The site considered here, on a PAS domain-containing protein from a mine drainage metagenome, mixes hydrophobic strand residues with nearby acidic and basic groups. A binder must cover the former without stripping water from charges it cannot pair. All structures and outcomes below are model predictions, plausible but experimentally unverified.

Target: MDLQRSFSSSDTHPFSYSQPREERDECRIEPQDPPSLALDERGMIQDCSRSFERLFGFQRRDLVWQHVSRLLPQLTGVDLIQEERLNPFLNYLCHCGHRYEAQNRRGDILSCILSFVRVEFDGKRSIRLIINPLMPGLEP

The starting 63-residue minibinder, the first baseline: MSKEEYYKEQLIKRYGLSADVEAVYNGKYSWDDPYYIFEDKKTKRYYLALELNGQIILLRIRR

The predicted pose of the binder on its target:
């Protein structure tokens, strides 16, 4: 339910992002998003964050129209939506700390926790997949 | 303070936004858990704000 633990005023960004690709991007204050994917309800990738591109080595154009299972084989055959809602098993796995193995552009395996959030915006329903990598020595 | 006001403050702090950011939509991503979508009126950028597993999630989204 409402977990007050993360209500801190401290900076909550998951990682230190090295640099935006361009100065224009920096000037628009678009830097500290968590690594994430925007999916349609079938699991097809619609967009990714800059932090996702940096972490996984993909560009947005490499991913759009690809199914998320290309990066996360453990999602193969998993229905993201059940009865017009996010599959509750996905939330259960996140709560249990289930670890997924994501593949970067080179094919290396990155261990991560996945959080799925179904939202509606501008008349369209989508799923935001937030990726929390499990890296040794992660410090603020 | 309301969750909406709290998220607005966090967005301004995290993304350096002006006070011209306003919630333009809200909904629930589960039975009781709200999410908010904010618009920065200066840039016409949109941001998603919610709490998930005790963690505040703020991220830019595109239309």
């Amino acid at each position: 339910m409402d977990l007050q633990r993360s209500f801190s005023s401290s900076d909550t960004h998951p990682f230190s992002y090295s640099q935006p690709r361009e100065e224009r991007d920096e000037c628009r204050i678009e830097p500290q998003d968590p690594p994430s994917l925007a999916l349609d309800e079938r699991g097809m990738i619609q967009d990714c964050s800059r932090s996702f591109e940096r972490l996984f080595g993909f560009q947005r154009r490499d991913l759009v129209w690809q199914h998320v299972s290309r990066l996360l084989p453990q999602l193969t055959g998993v229905d993201l939506i059940q009865e017009e809602r996010l599959n509750p098993f996905l939330n259960y796995l996140c709560h249990c700390g289930h670890r997924y193995e994501a593949q970067n552009r080179r094919g290396d395996i990155l261990s991560c926790i996945l959080s799925f959030v179904r939202v509606e915006f501008d008349g369209k329903r989508s799923i935001r997949l937030i990726i929390n990598p499990l890296m040794p020595g992660l410090e603020p | 303070m309301s969750k909406e006001e709290y998220y607005k403050e966090q967005l301004i702090k995290r993304y350096g936004l002006s006070a011209d950011v306003e919630a333009v939509y809200n909904g629930k991503y589960s039975w009781d858990d709200p999410y908010y979508i904010f618009e920065d009126k200066k840039t016409k950028r949109y941001y998603l704000a919610l709490e998930l597993n005790g963690q505040i999630i703020l991220l830019r989204i595109r239309r």

Every replacement is in the binder, and each mutant is built on and compared with the baseline, the best design so far.

## Mutant 1: Y35E

Y35, on binder strand 2, rests against target V119 and hydrogen-bonds to the target's E120 backbone. Y35E is classified as reducing predicted affinity. The glutamate keeps neither contact, and the binder repositions. A short, charged side chain probably covers valine poorly.

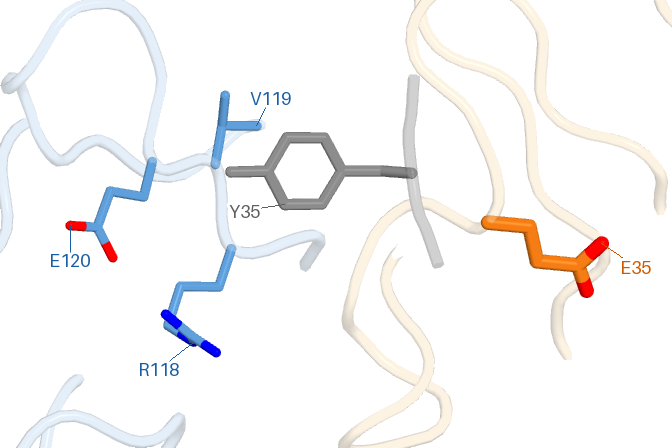
Y35E near target R118, V119 and E120, with the old side chain gray, the new one orange and target residues blue. In every panel, a dashed line is a polar contact in that particular model; the description keeps to bonds found in a majority of the models.

## Mutant 2: I57F

I57, on strand 4, only grazes target I130. For I57F, predicted binding is much lower. The ring reaches target P34 and I130, but the binder moves, suggesting that the bulk disturbs the fit.

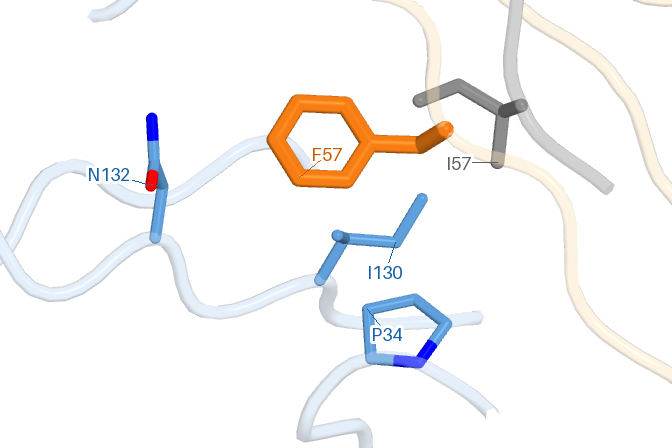
I57F with target P34, I130 and N132.

## Mutant 3: I37V+L58E

I37, on strand 2, lies against target F121, while L58, on strand 4, brushes target P34. Modelled binding with I37V+L58E worsens sharply. V37 still meets F121, but E58 sits near target D33, and binder Y15 loses its packing there. Charge repulsion may contribute, though the replacements cannot be separated.

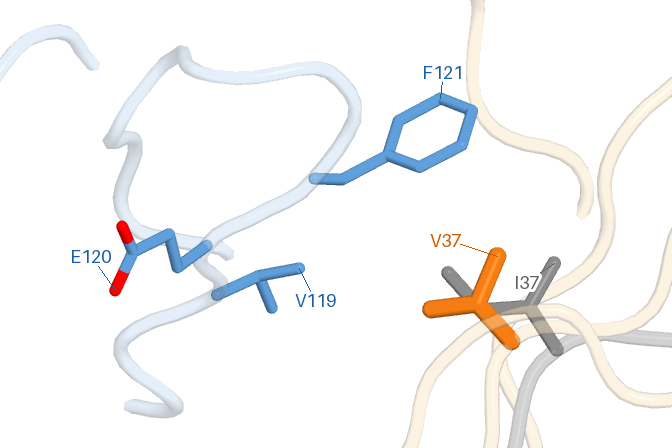
I37V with target V119, E120 and F121.

## Mutant 4: I37M+R60M

I37 contacts target F121, and binder R60, on strand 4, skims target D33 and R128. Judged against the baseline, I37M+R60M confers greatly diminished predicted binding. The complex cannot be modelled reliably, so contacts offer no explanation.

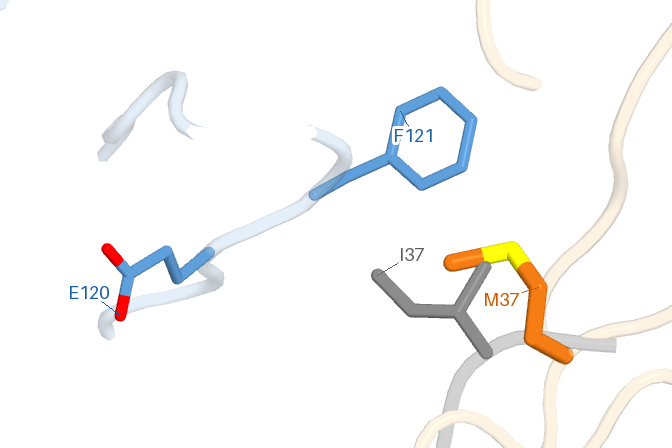
I37M with target E120 and F121.

## Mutant 5: Y25K

Y25, on strand 1, makes marginal contact with target E120. Y25K is predicted to be beneficial and becomes the baseline. In an adjusted pose, the lysine lies along E120. A flexible, positive side chain plausibly suits this acidic neighbor, although no salt bridge appears.

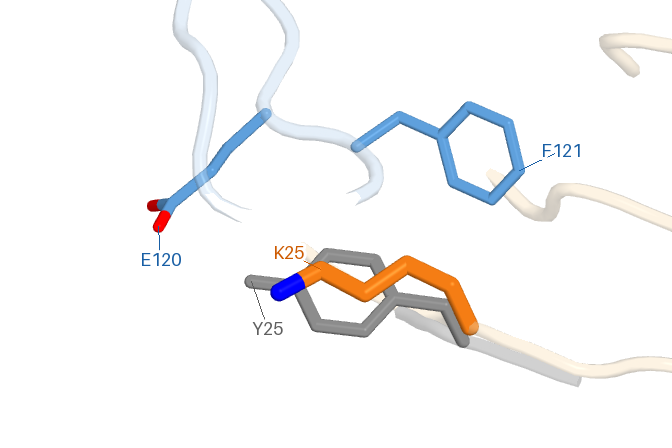
Y25K with target E120 and F121.

## Mutant 6: Y35M+Y46Q

Y35 engages target V119 and E120, while Y46, on strand 3, leans on target F121. The pair is classified as strongly reducing predicted affinity. M35 reaches V119 and F121 but lacks the hydrogen bond, and Q46 disengages. New backbone hydrogen bonds form as the binder moves, apparently without compensating for the lost rings.

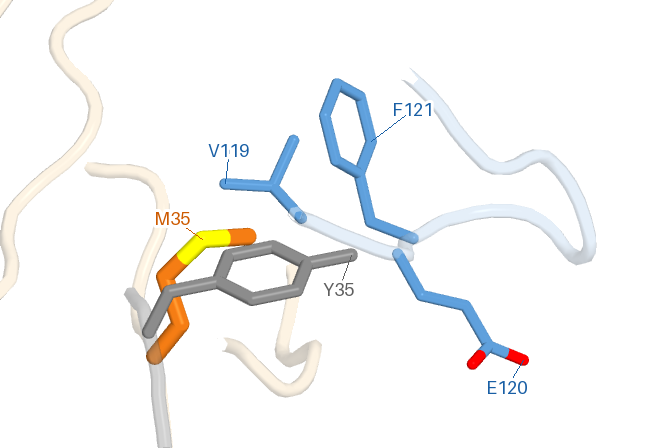
Y35M with target V119, E120 and F121, the old binder superimposed on the new pose.

## Mutant 7: L52E+R63N

L52, on strand 3, contacts target S115; the binder's terminal R63 meets target F121 and forms a salt bridge with D122. For L52E+R63N, computed binding is far lower. E52 hydrogen-bonds to S115, and N63 to D122. These bonds may not repay the loss of an ion pair and the cost of dehydrating glutamate.

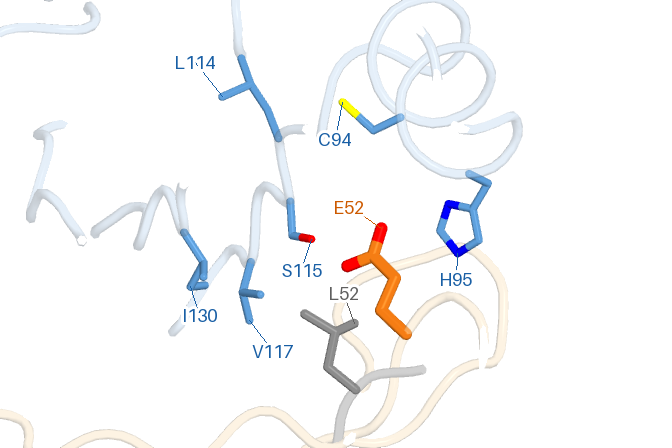
L52E with target C94, H95, L114, S115, V117 and I130.

## Mutant 8: I37L+I61V

I37 and I61, in the binder's tail, both touch target F121, and I61 also meets target R128. Predicted binding with I37L+I61V worsens greatly. Both new residues keep these partners, but the binder shifts and Y35 loses target V119 and E120. Side-chain shape here may help position the whole sheet.

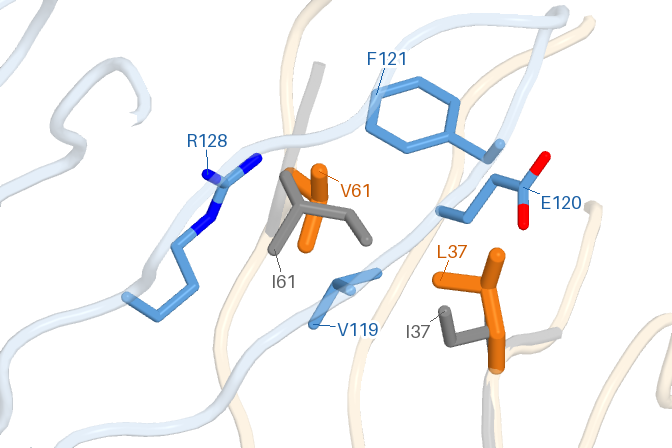
I37L+I61V with target V119, E120, F121 and R128, the old binder superimposed on the new pose.

## Mutant 9: Y15R+L58I

Y15, on the binder's helix, hydrogen-bonds to target D33, while L58 grazes target D33 and P34. Against the baseline, Y15R+L58I confers improved predicted binding, and both are carried forward. R15 forms a salt bridge with D33 and a hydrogen bond to target Q32, while I58 stays peripheral. Binder R62 also escapes the like charge of target R60. The new ion pair is a plausible cause, though neither replacement is tested alone.

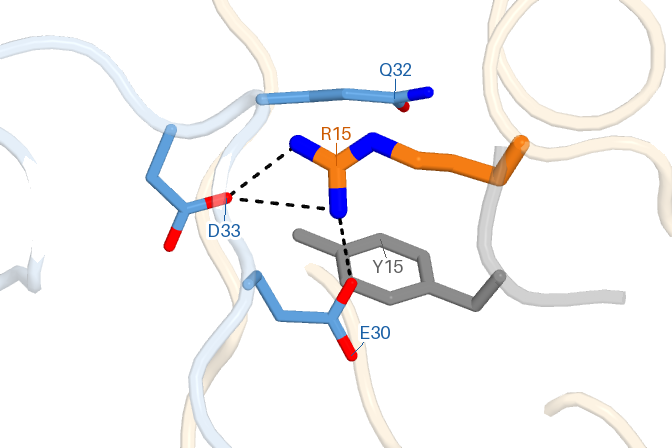
Y15R with target E30, Q32 and D33.

## Mutant 10: S30D

S30, in a binder loop, has no lasting target contact. S30D is predicted to be roughly neutral and is not retained. The aspartate only brushes target N91 and H95, apparently finding no useful partner.

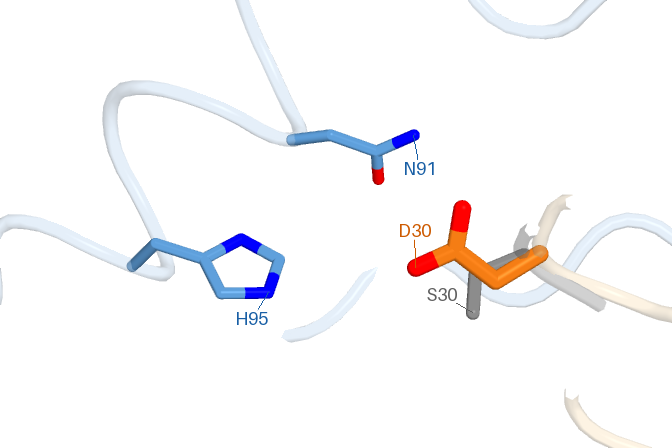
S30D with target N91 and H95.

## Mutant 11: Y35E+R60V

Y35 holds target V119 and E120, and binder R60 now makes a backbone hydrogen bond to target D33. The pair is classified as greatly reducing predicted affinity. Both hydrogen bonds vanish, E35 scarcely reaches the target, and binder R62 again approaches target R60. This agrees with Y35E alone, leaving the share of R60V uncertain.

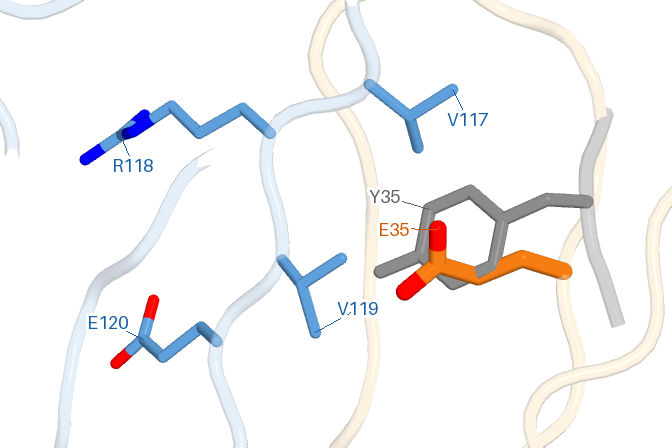
Y35E with target V117, R118, V119 and E120.

## Mutant 12: Y35F+R63K

Y35 bonds to the target's E120 backbone, and R63 pairs with target D122. For Y35F+R63K, predicted binding is lower. F35 meets target V117 rather than V119 and forms no hydrogen bond; K63 stays against target F121 and D122 without the salt bridge. Keeping a ring and a charge seems insufficient.

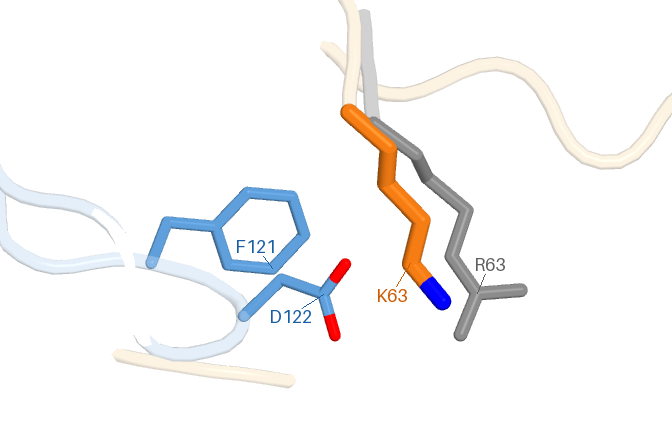
R63K with target F121 and D122.

## Mutant 13: K25R+I57Y

K25 lies along target E120, and I57 now rests on target P34. Modelled binding with K25R+I57Y worsens. R25 leaves E120, while Y57 contacts target P34 and I130, as phenylalanine did. Either the lost contact or the bulky ring could be responsible.

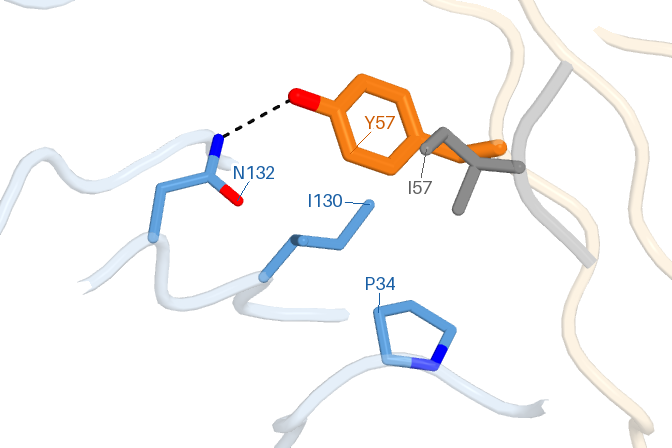
I57Y with target P34, I130 and N132.

## Mutant 14: W31Y

W31, in a binder loop, has no persistent target partner in this baseline. W31Y confers essentially no change in predicted binding and is set aside. The tyrosine is equally unengaged, which probably explains the indifference.

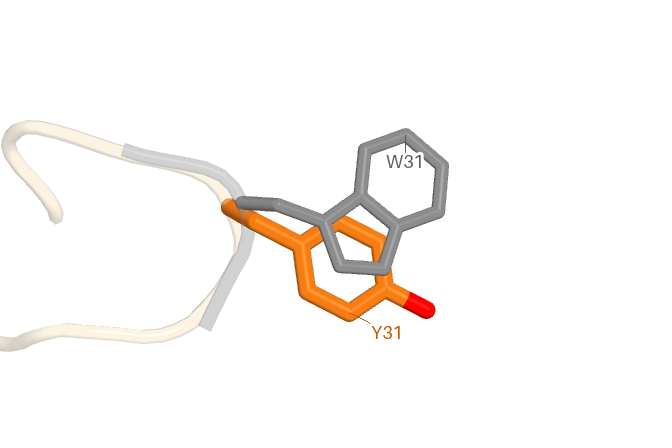
W31Y, with no target residue close enough to be drawn.

## Mutant 15: Y29L+S30D

Y29, on strand 1, contacts target V117, while S30 remains free. Y29L+S30D is predicted to be beneficial and becomes the baseline. L29 keeps V117, D30 meets target L86 and forms a salt bridge with target R118, and binder W31 settles against target N91 and V117. Since S30D alone is about neutral, the smaller leucine may let the loop reach these partners.

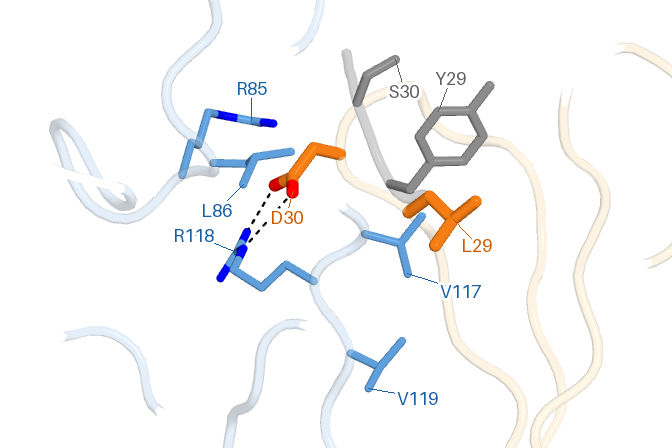
Y29L+S30D with target R85, L86, V117, R118 and V119.

## Mutant 16: Y46R

Y46 rests against target F121. Y46R is classified as reducing predicted affinity. The arginine trades F121 for a salt bridge with target D122, while binder K25, D30 and R63 lose packing against target E120, R118 and F121, respectively. Aromatic contact seems worth more here than another ion pair.

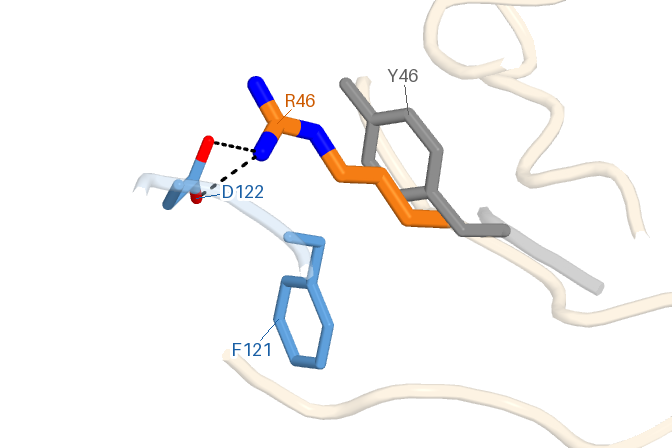
Y46R with target F121 and D122.

## What the target wants

The best design, mutant 15, carries Y15R+Y25K+Y29L+S30D+L58I. It has a confidently modelled interface and far better predicted binding than the start.

Its sequence: MSKEEYYKEQLIKRRGLSADVEAVKNGKLDWDDPYYIFEDKKTKRYYLALELNGQIIILRIRR

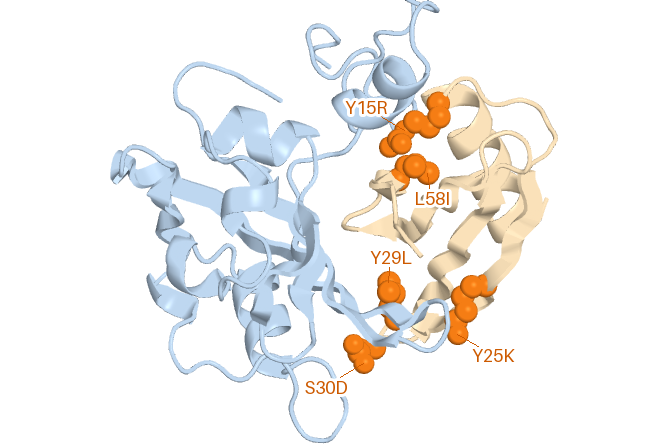
The final complex, with the target pale blue, the binder pale orange and side chains differing from the start as orange spheres.

The predictions favor a closely fitted hydrophobic center. Binder L29, W31, L50 and L52 surround target V117; Y35 and L48 cover V119; I37, Y46 and I61 meet F121; and L59 spans P34, R128 and I130. Tyrosine is preferred at 35, where it also hydrogen-bonds to the target backbone, and at 46.

Around this center, they favor complementary charges: binder R15 at target D33, K25 beside E120, R62 at D47, R63 at D122, and D30, accompanied by L29, at R118.

They disfavor glutamate at binder position 35, aromatic bulk at 57 and polar substitutes at 46. Altering binder I37, L52, R60, I61 or R63 also looks risky, though that evidence comes only from paired replacements. Added contacts tend not to help when they displace existing ones.